The site on this bacterial flavoprotein domain-containing protein posed a mixed chemical problem. Nonpolar and hydroxyl-bearing side chains lay along its helices, close to lysine, arginine and glutamate, so a binder had to cover the greasy parts while accommodating charges of both signs. Every structure and binding outcome described here was computed, and none was measured.

The target sequence: MPTDPPLPSPSHPPTPQAPMGPAGPDAAAARGARVFVGVGGGIAVYKVCTLVSRLAQAGAQVTVAMTPAATRFVTPLTFQALSARPVYTSPWEHIESQDPQHIALARSCDLAIVAPATMDLLASLAHGVTRDVVCLILSAIDRRLTPVLLAPSMNEVMWSQPATRRNVAQLEADGFTVLGPATGWQACRAVGPGRLPEPEDLLAAVCDRLAQRRSGAQA

The starting design, a 93-residue minibinder: QHEEEDESLLELFDLLVLPLVDFRNQNGQGEEGEESEKLQKLLEKFFKYVENQDDEAKERVLAFLEEIEDDEDNERIKRYIERLKAKIKRRRQ

The predicted pose of the binder on its target:
Amino acid sequence: MPTDPPLPSPSHPPTPQAPMGPAGPDAAAARGARVFVGVGGGIAVYKVCTLVSRLAQAGAQVTVAMTPAATRFVTPLTFQALSARPVYTSPWEHIESQDPQHIALARSCDLAIVAPATMDLLASLAHGVTRDVVCLILSAIDRRLTPVLLAPSMNEVMWSQPATRRNVAQLEADGFTVLGPATGWQACRAVGPGRLPEPEDLLAAVCDRLAQRRSGAQA
Amino acid sequence: QHEEEDESLLELFDLLVLPLVDFRNQNGQGEEGEESEKLQKLLEKFFKYVENQDDEAKERVLAFLEEIEDDEDNERIKRYIERLKAKIKRRRQ
Repeated sequence: MPTDPPLPSPSHPPTPQAPMGPAGPDAAAARGARVFVGVGGGIAVYKVCTLVSRLAQAGAQVTVAMTPAATRFVTPLTFQALSARPVYTSPWEHIESQDPQHIALARSCDLAIVAPATMDLLASLAHGVTRDVVCLILSAIDRRLTPVLLAPSMNEVMWSQPATRRNVAQLEADGFTVLGPATGWQACRAVGPGRLPEPEDLLAAVCDRLAQRRSGAQA
Repeated sequence: QHEEEDESLLELFDLLVLPLVDFRNQNGQGEEGEESEKLQKLLEKFFKYVENQDDEAKERVLAFLEEIEDDEDNERIKRYIERLKAKIKRRRQ
């Protein structure tokens, strides 16, 4: 007679404890982590500057690559100041030198995040187009080993396009993690998302995935 | 011609972005509205640059601040942006 377990009852009352601050264990996961940040175009780039700053302050080695569109919003020098590392802006520079840096960066990063991930970037990634340095580096990442997070940012009409929805579905099927755009209750009450998640949420997503990698490697 | 204006806008955006990054990084650490020495220096650079601009450029600075404010969900950051706009608008005839 097979016996089903009793109805599970997770009714253990939580013991209130004073947990570590929000930056405690999550920030520890970023220490020494090699994080690639691909930057697309859009006004929300200013939020990505905060993300890079916080990752670097937590002790991550942050490598930034920018599409040409991103450089119209923030200079590479600003990201270089925030990360204290070189910023990559052109695939031609690496192709011309026959330098394996793009491959080495892709192999050596513990996590990659693209923010903002524009409609154009999502389409390029979904179809294997590598005309910019961001897509080129990502194309060399084995997503079975290294998490790749995409944080879309575009206006509501662009987000609702059938092409965008097909590309997002394809990217999820291909093993990318697509973070939802931020949906402010006031700003998006009757409409879909259109904003990049806040830097705090992006940082939390990055640190959570890094912590998962550390737990798996602890053995 | 337009490349030269694009470079001016990039400098303006950089000078605006760095204070915003610093102010956001201090969120929840000290008293609200307190400015670090680093933030004060960044703001001095920003306002000195803005003061040297003509009225049309100042209007573009205000338009950028409005776009950023519209994109922003954090009320403390929105209030900070409003203060920046108010300081720019105090320039009169």

The binder's first helix ran past target Phe73, Thr75, Cys49, Thr50 and Arg54. Its third helix and the following loop faced target Ile43, Tyr46, Lys47 and Arg195. A script chose the substitutions, and each candidate was built on and compared with the incumbent, the best design up to that point.

The first candidate combined binder Asp71 to Ile with Glu72 to Arg, and the prediction was for much weaker binding. Asp71, in the third helix, had formed a salt bridge with target Lys47, while Glu72, in the loop, had hydrogen-bonded to target Tyr46. The candidate could not be placed reliably on the target, and either substitution could have been responsible.

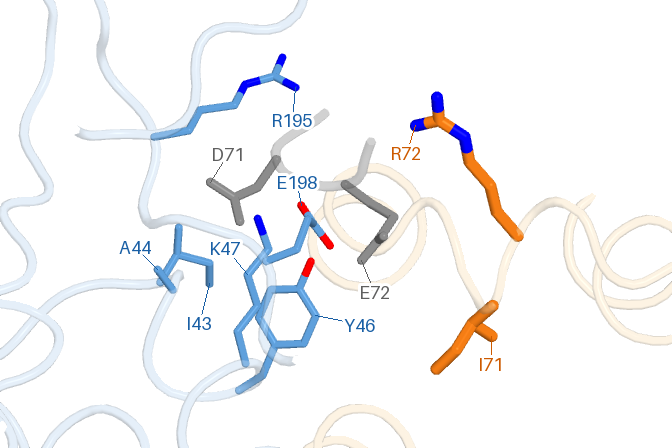
Binder Asp71 to Ile and Glu72 to Arg, overlaid on the earlier pose near target Tyr46 and Lys47, with old side chains gray, new ones orange and target residues blue. Only one of the repeated predictions is pictured each time, with dashes for its possible hydrogen bonds; the text follows the consensus of the predictions, so the two can differ.

For binder Val17 to Gly, the model indicated a greatly weakened interface. This first-helix valine had rested against target Cys49, and without it no dependable arrangement emerged. Glycine has no side chain to pack and tends to loosen helices, so both effects may have contributed.

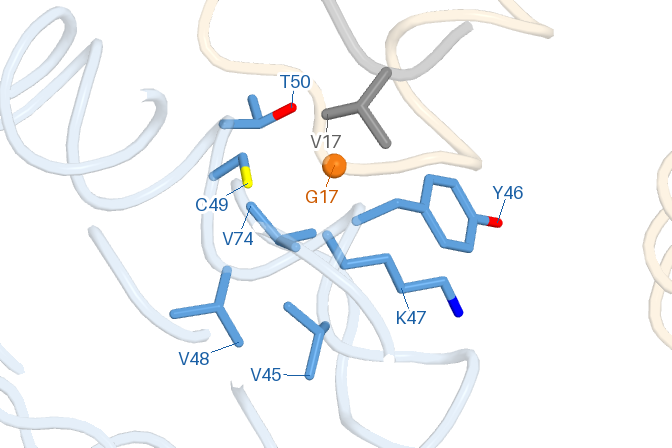
Binder Val17 to Gly, overlaid on the earlier pose near target Tyr46, Cys49 and Thr50.

With binder Arg24 to Met and Glu67 to Ile, predicted affinity stayed about the same. Methionine gave up the arginine's salt bridge to target Glu198 and its contact with Pro199, but kept the packing on Thr50 and the backbone hydrogen bond to Arg54, and reached Tyr46. Binder Ile67 lay against target Ile43 as the glutamate had, while binder Asp71 lost its backbone bond to target Lys47. The Glu198 salt bridge seemed dispensable in this combination.

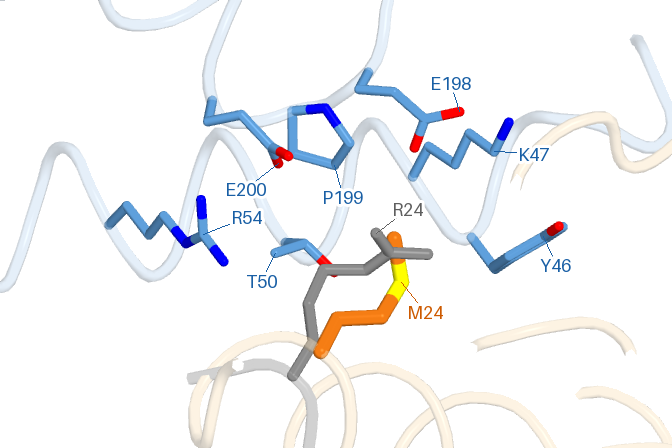
Binder Arg24 to Met with target Tyr46, Thr50, Arg54 and Glu198.

Carrying binder Asn27 to Asp and Glu72 to Met, the next candidate was expected to fall far short of the incumbent. Its placement was uncertain. Asn27, in a loop, had made no lasting target contact, so suspicion fell on methionine's inability to reproduce the glutamate's hydrogen bond to target Tyr46, although the added charge at 27 could not be excluded.

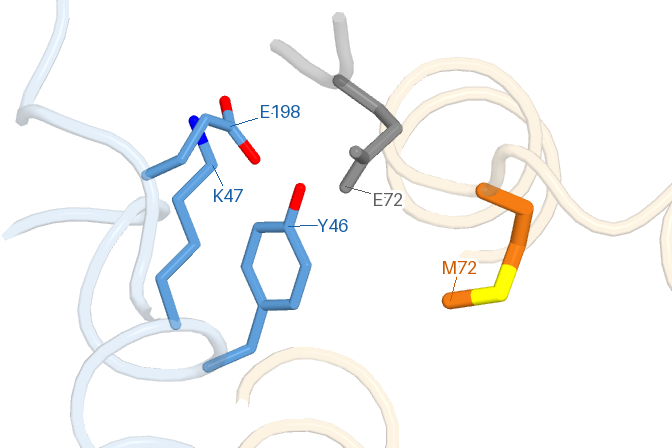
Binder Glu72 to Met, overlaid on the earlier pose near target Tyr46, Lys47 and Glu198.

The pairing of binder Arg24 to Met with Asn25 to Val was classed as sharply lowering predicted affinity. No convincing complex formed in the model. Since Met24 had been tolerated earlier, position 25 was the likelier cause: its amide had hydrogen-bonded to target Ser53 and Arg54, which a valine side chain cannot do.

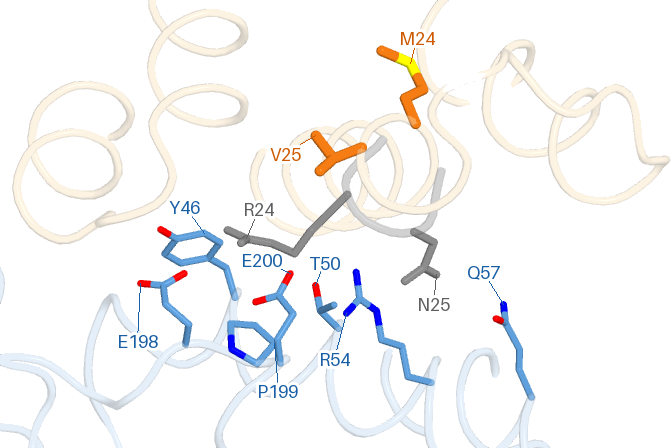
Binder Arg24 to Met and Asn25 to Val, overlaid on the earlier pose near target Thr50, Arg54 and Gln57.

Binder Glu72 to Tyr was modelled alone, and it appeared to impair binding severely. The glutamate had sat close to the like charge of target Glu198, yet replacing it left the binder without a settled position. Its carboxylate's bond to target Tyr46 probably outweighed that repulsion, and a bulky phenol was apparently no substitute.

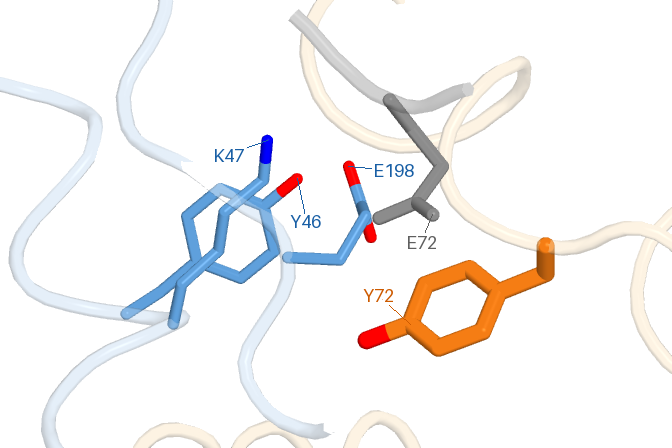
Binder Glu72 to Tyr, overlaid on the earlier pose near target Tyr46, Lys47 and Glu198.

Binder Val21 to Thr was forecast to leave binding essentially unchanged. Valine had packed against target Cys49 and Thr50 from the first helix, whereas threonine only grazed these and their neighbours. Binder Arg24 gained a hydrogen bond to target Thr50, which, with threonine's similar branched shape, may have offset the looser fit.

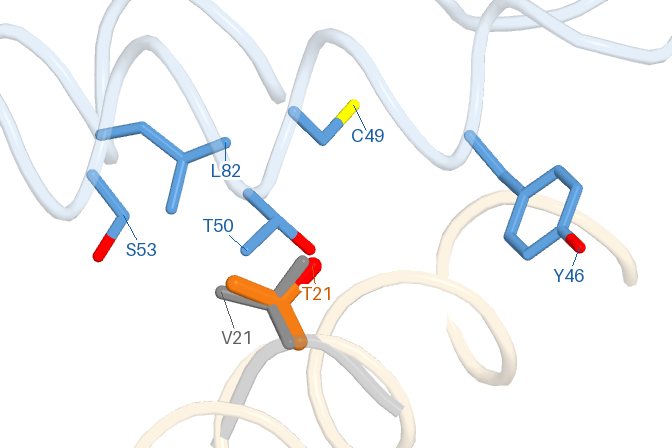
Binder Val21 to Thr with target Tyr46, Cys49, Thr50, Ser53 and Leu82.

According to the model, binder Phe13 to Val together with Glu72 to Ile badly weakened the interface. Phe13, in the first helix, had only brushed target Phe73, while isoleucine removed the carboxylate that bonded to target Tyr46. The absence of a reliable pose matched the other changes at binder position 72, though Phe13 might also have supported the fold.

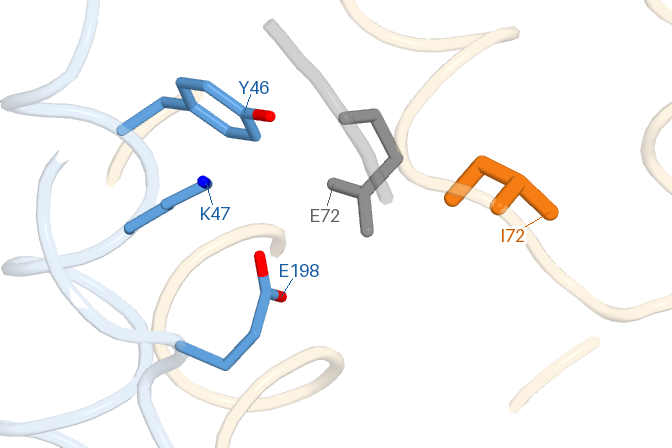
Binder Glu72 to Ile, overlaid on the earlier pose near target Tyr46, Lys47 and Glu198.

Predicted affinity for binder Leu10 to Arg held roughly level. Early in the first helix, leucine had lain across target Arg72, Phe73 and Thr75. Arginine kept the Thr75 contact and hydrogen-bonded to the backbone of target Thr71, suggesting that this position did not require a hydrophobic residue.

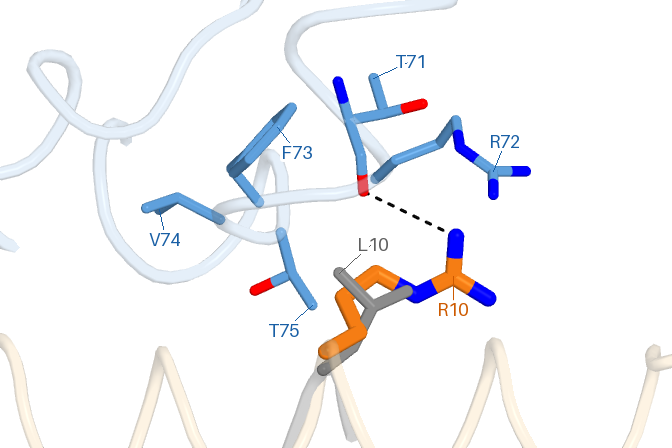
Binder Leu10 to Arg with target Thr71, Arg72, Phe73 and Thr75.

With binder Leu10 to Val and Arg24 to Lys included, the design was expected to underperform the incumbent. Its new contacts could not be read with confidence. Valine might have been too short to reach target Thr75, or lysine might have fitted less well around target Thr50 and Glu198, but the pair did not separate these possibilities.

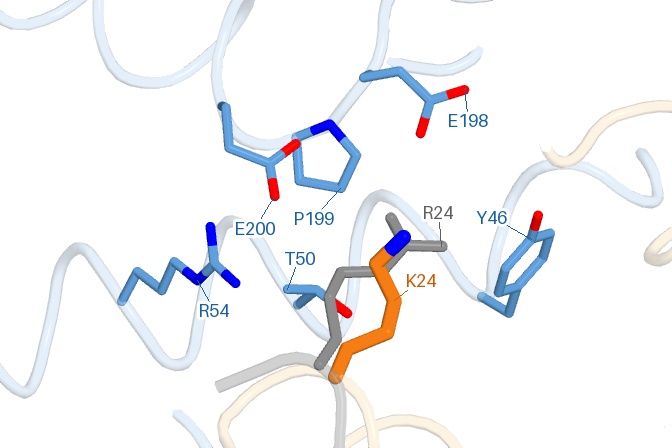
Binder Arg24 to Lys with target Thr50, Arg54, Glu198 and Pro199.

The candidate with binder Val21 to Leu and Asp71 to Met was rated as strongly affinity-lowering in the prediction. It had no trustworthy placement. Leucine might have crowded target Cys49 and Thr50, where valine and threonine had fitted, and methionine removed the salt bridge to target Lys47, perhaps without adequate compensation. Neither was tried alone.

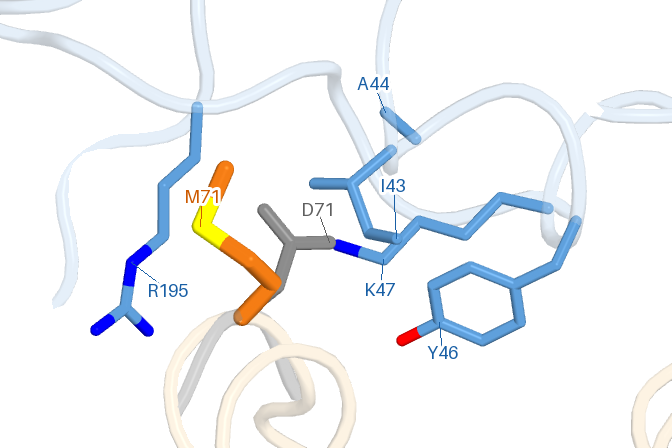
Binder Asp71 to Met, overlaid on the earlier pose near target Ile43, Tyr46, Lys47 and Arg195.

Modelled next was binder Asp14 to Thr, which appeared to enhance binding. In the first helix, aspartate had hydrogen-bonded to the side chains of target Thr75 and Thr78 and to the Thr75 backbone. Threonine retained the backbone bond and packed against Thr78, while binder Val17 and Asp71 both gained contact with target Tyr46. A neutral hydroxyl with a methyl group plausibly cost less to bury than a carboxylate. This candidate became the incumbent.

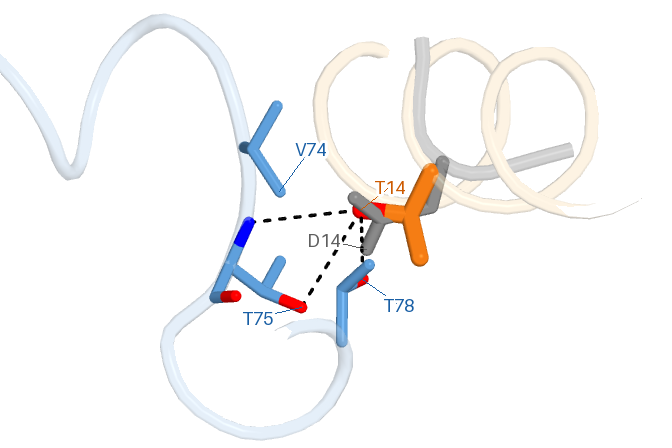
Binder Asp14 to Thr with target Val74, Thr75 and Thr78.

The expectation for binder Glu7 to Arg with Asp71 to Tyr was stronger binding. First-helix position 7 had no persistent target contact before or after. In the incumbent, Asp71 had formed salt bridges with target Lys47 and Arg195. Tyrosine instead packed against both, along with target Ile43, Ala44 and Tyr46, and hydrogen-bonded to the Leu196 backbone. Binder Leu10, Thr14 and Val17 each gave up some contact. The ring's broad packing and polar tip, which isoleucine and methionine lack, offered the likeliest explanation, though Arg7 might have contributed. Both substitutions were carried forward.

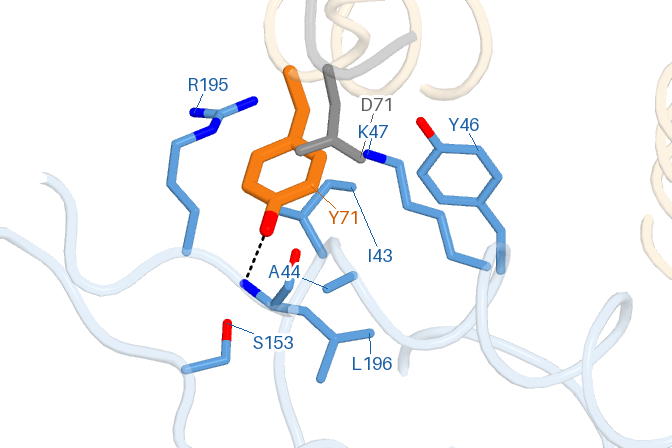
Binder Asp71 to Tyr with target Ile43, Ala44, Tyr46, Lys47, Arg195 and Leu196.

The model reported a weaker interface for binder Phe64 to Ser with Glu67 to Val, both in the third helix. Phe64 had lightly touched target Ile43 and Phe73, which serine no longer did, and Val67 still met Ile43. Binder Tyr71 lost its bond to target Leu196, and new contacts from binder Phe13, Arg24 and Asp73 apparently did not compensate. Removing the large ring may have changed how the helix sat.

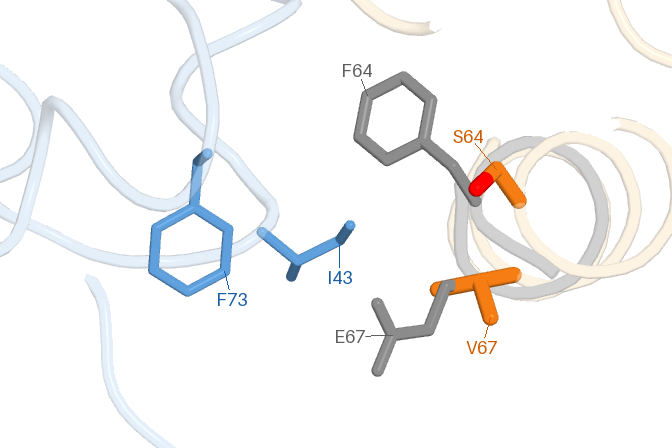
Binder Phe64 to Ser and Glu67 to Val with target Ile43 and Phe73.

Predicted affinity dropped steeply with binder Glu72 to Pro, and the model found no secure placement. Proline restricts the loop backbone and cannot supply the side-chain bond to target Tyr46. This lone substitution suggested that the glutamate still mattered with Tyr71 beside it.

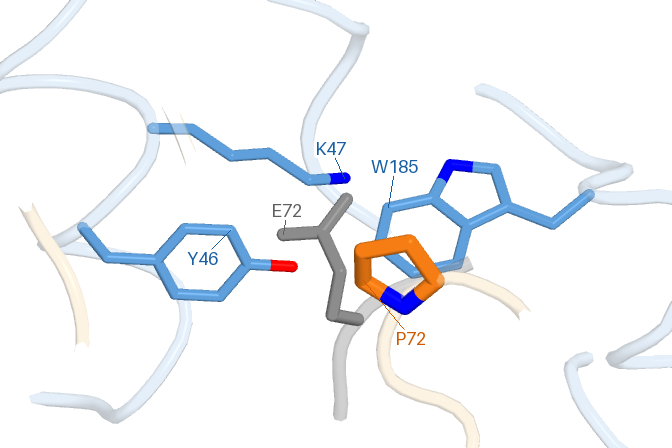
Binder Glu72 to Pro, overlaid on the earlier pose near target Tyr46, Lys47 and Trp185.

With binder Arg24 to Lys and Asp73 to Tyr, the design was predicted to trail the incumbent by a wide margin. No clear binding mode emerged. Tyrosine removed the loop's salt bridge to target Arg195, a plausible cause, but Lys24 had also appeared in an earlier setback, so responsibility remained unresolved.

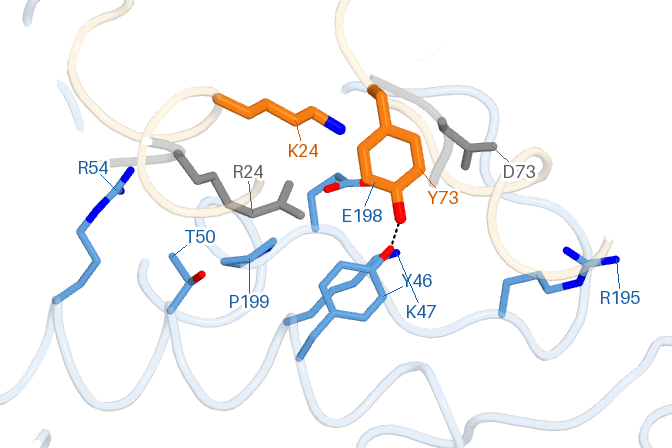
Binder Arg24 to Lys and Asp73 to Tyr, overlaid on the earlier pose near target Thr50, Arg54, Arg195 and Glu198.

The combination of binder Leu10 to Glu and Leu15 to Ala was classed as greatly enhancing predicted affinity. Glu10 packed on target Thr75 as leucine had, and position 15 made no stable target contact in either form. The gains appeared nearby, where binder Thr14 reached target Leu77 and binder Leu18 met target Ala81. The first helix may have seated more closely, but the contacts did not show which substitution was responsible. This candidate replaced the incumbent.

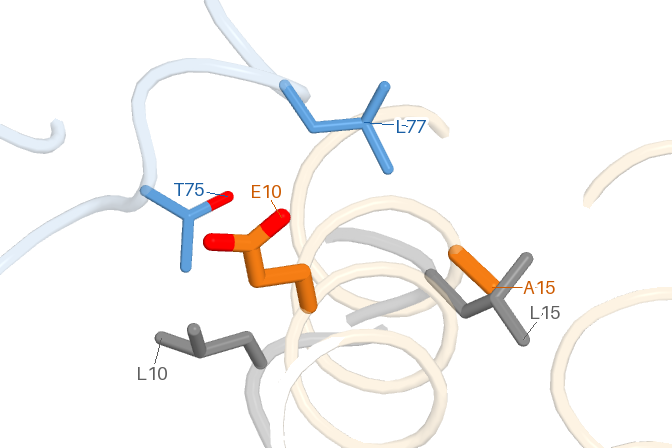
Binder Leu10 to Glu and Leu15 to Ala with target Thr75 and Leu77.

That design was the best overall, carrying Glu7 to Arg, Leu10 to Glu, Asp14 to Thr, Leu15 to Ala and Asp71 to Tyr. Its interface was modelled with confidence, and its predicted binding was far better than that of the starting design.

The final sequence: QHEEEDRSLEELFTALVLPLVDFRNQNGQGEEGEESEKLQKLLEKFFKYVENQDDEAKERVLAFLEEIEDYEDNERIKRYIERLKAKIKRRRQ

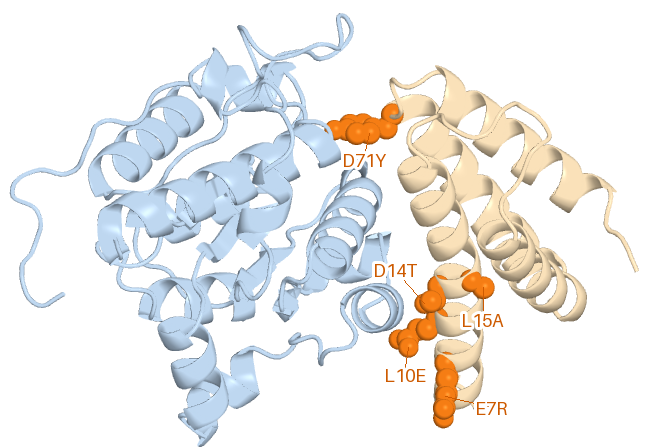
The final complex, with the target pale blue, the binder pale orange and side chains that differ from the start as orange spheres.

Along the binder's first helix, the predictions favored threonine at 14 against target Leu77 and Thr78, and compact branched side chains at 17 and 21 against target Cys49. Binder Leu18 covered target Ala81 and Leu82, though it was never varied. Asparagine at binder position 25 seemed worth keeping for its bonds to target Ser53 and Arg54. Binder position 10 accepted long side chains of either charge, with glutamate in the best design, and 24 tolerated methionine in place of arginine in one pairing.

At the third helix and loop, the predictions favored nonpolar contact with target Ile43, tyrosine at binder position 71 across target Tyr46, Lys47 and Arg195, and above all glutamate at binder position 72, bonded to Tyr46. Binder Asp73 probably helped by pairing with target Arg195. The clearest things to avoid were replacing binder Glu72 and putting glycine at 17. Lysine at 24, leucine at 21, isoleucine or methionine at 71 and loss of the binder's Phe64 ring also accompanied weaker predicted binding, but only alongside other substitutions.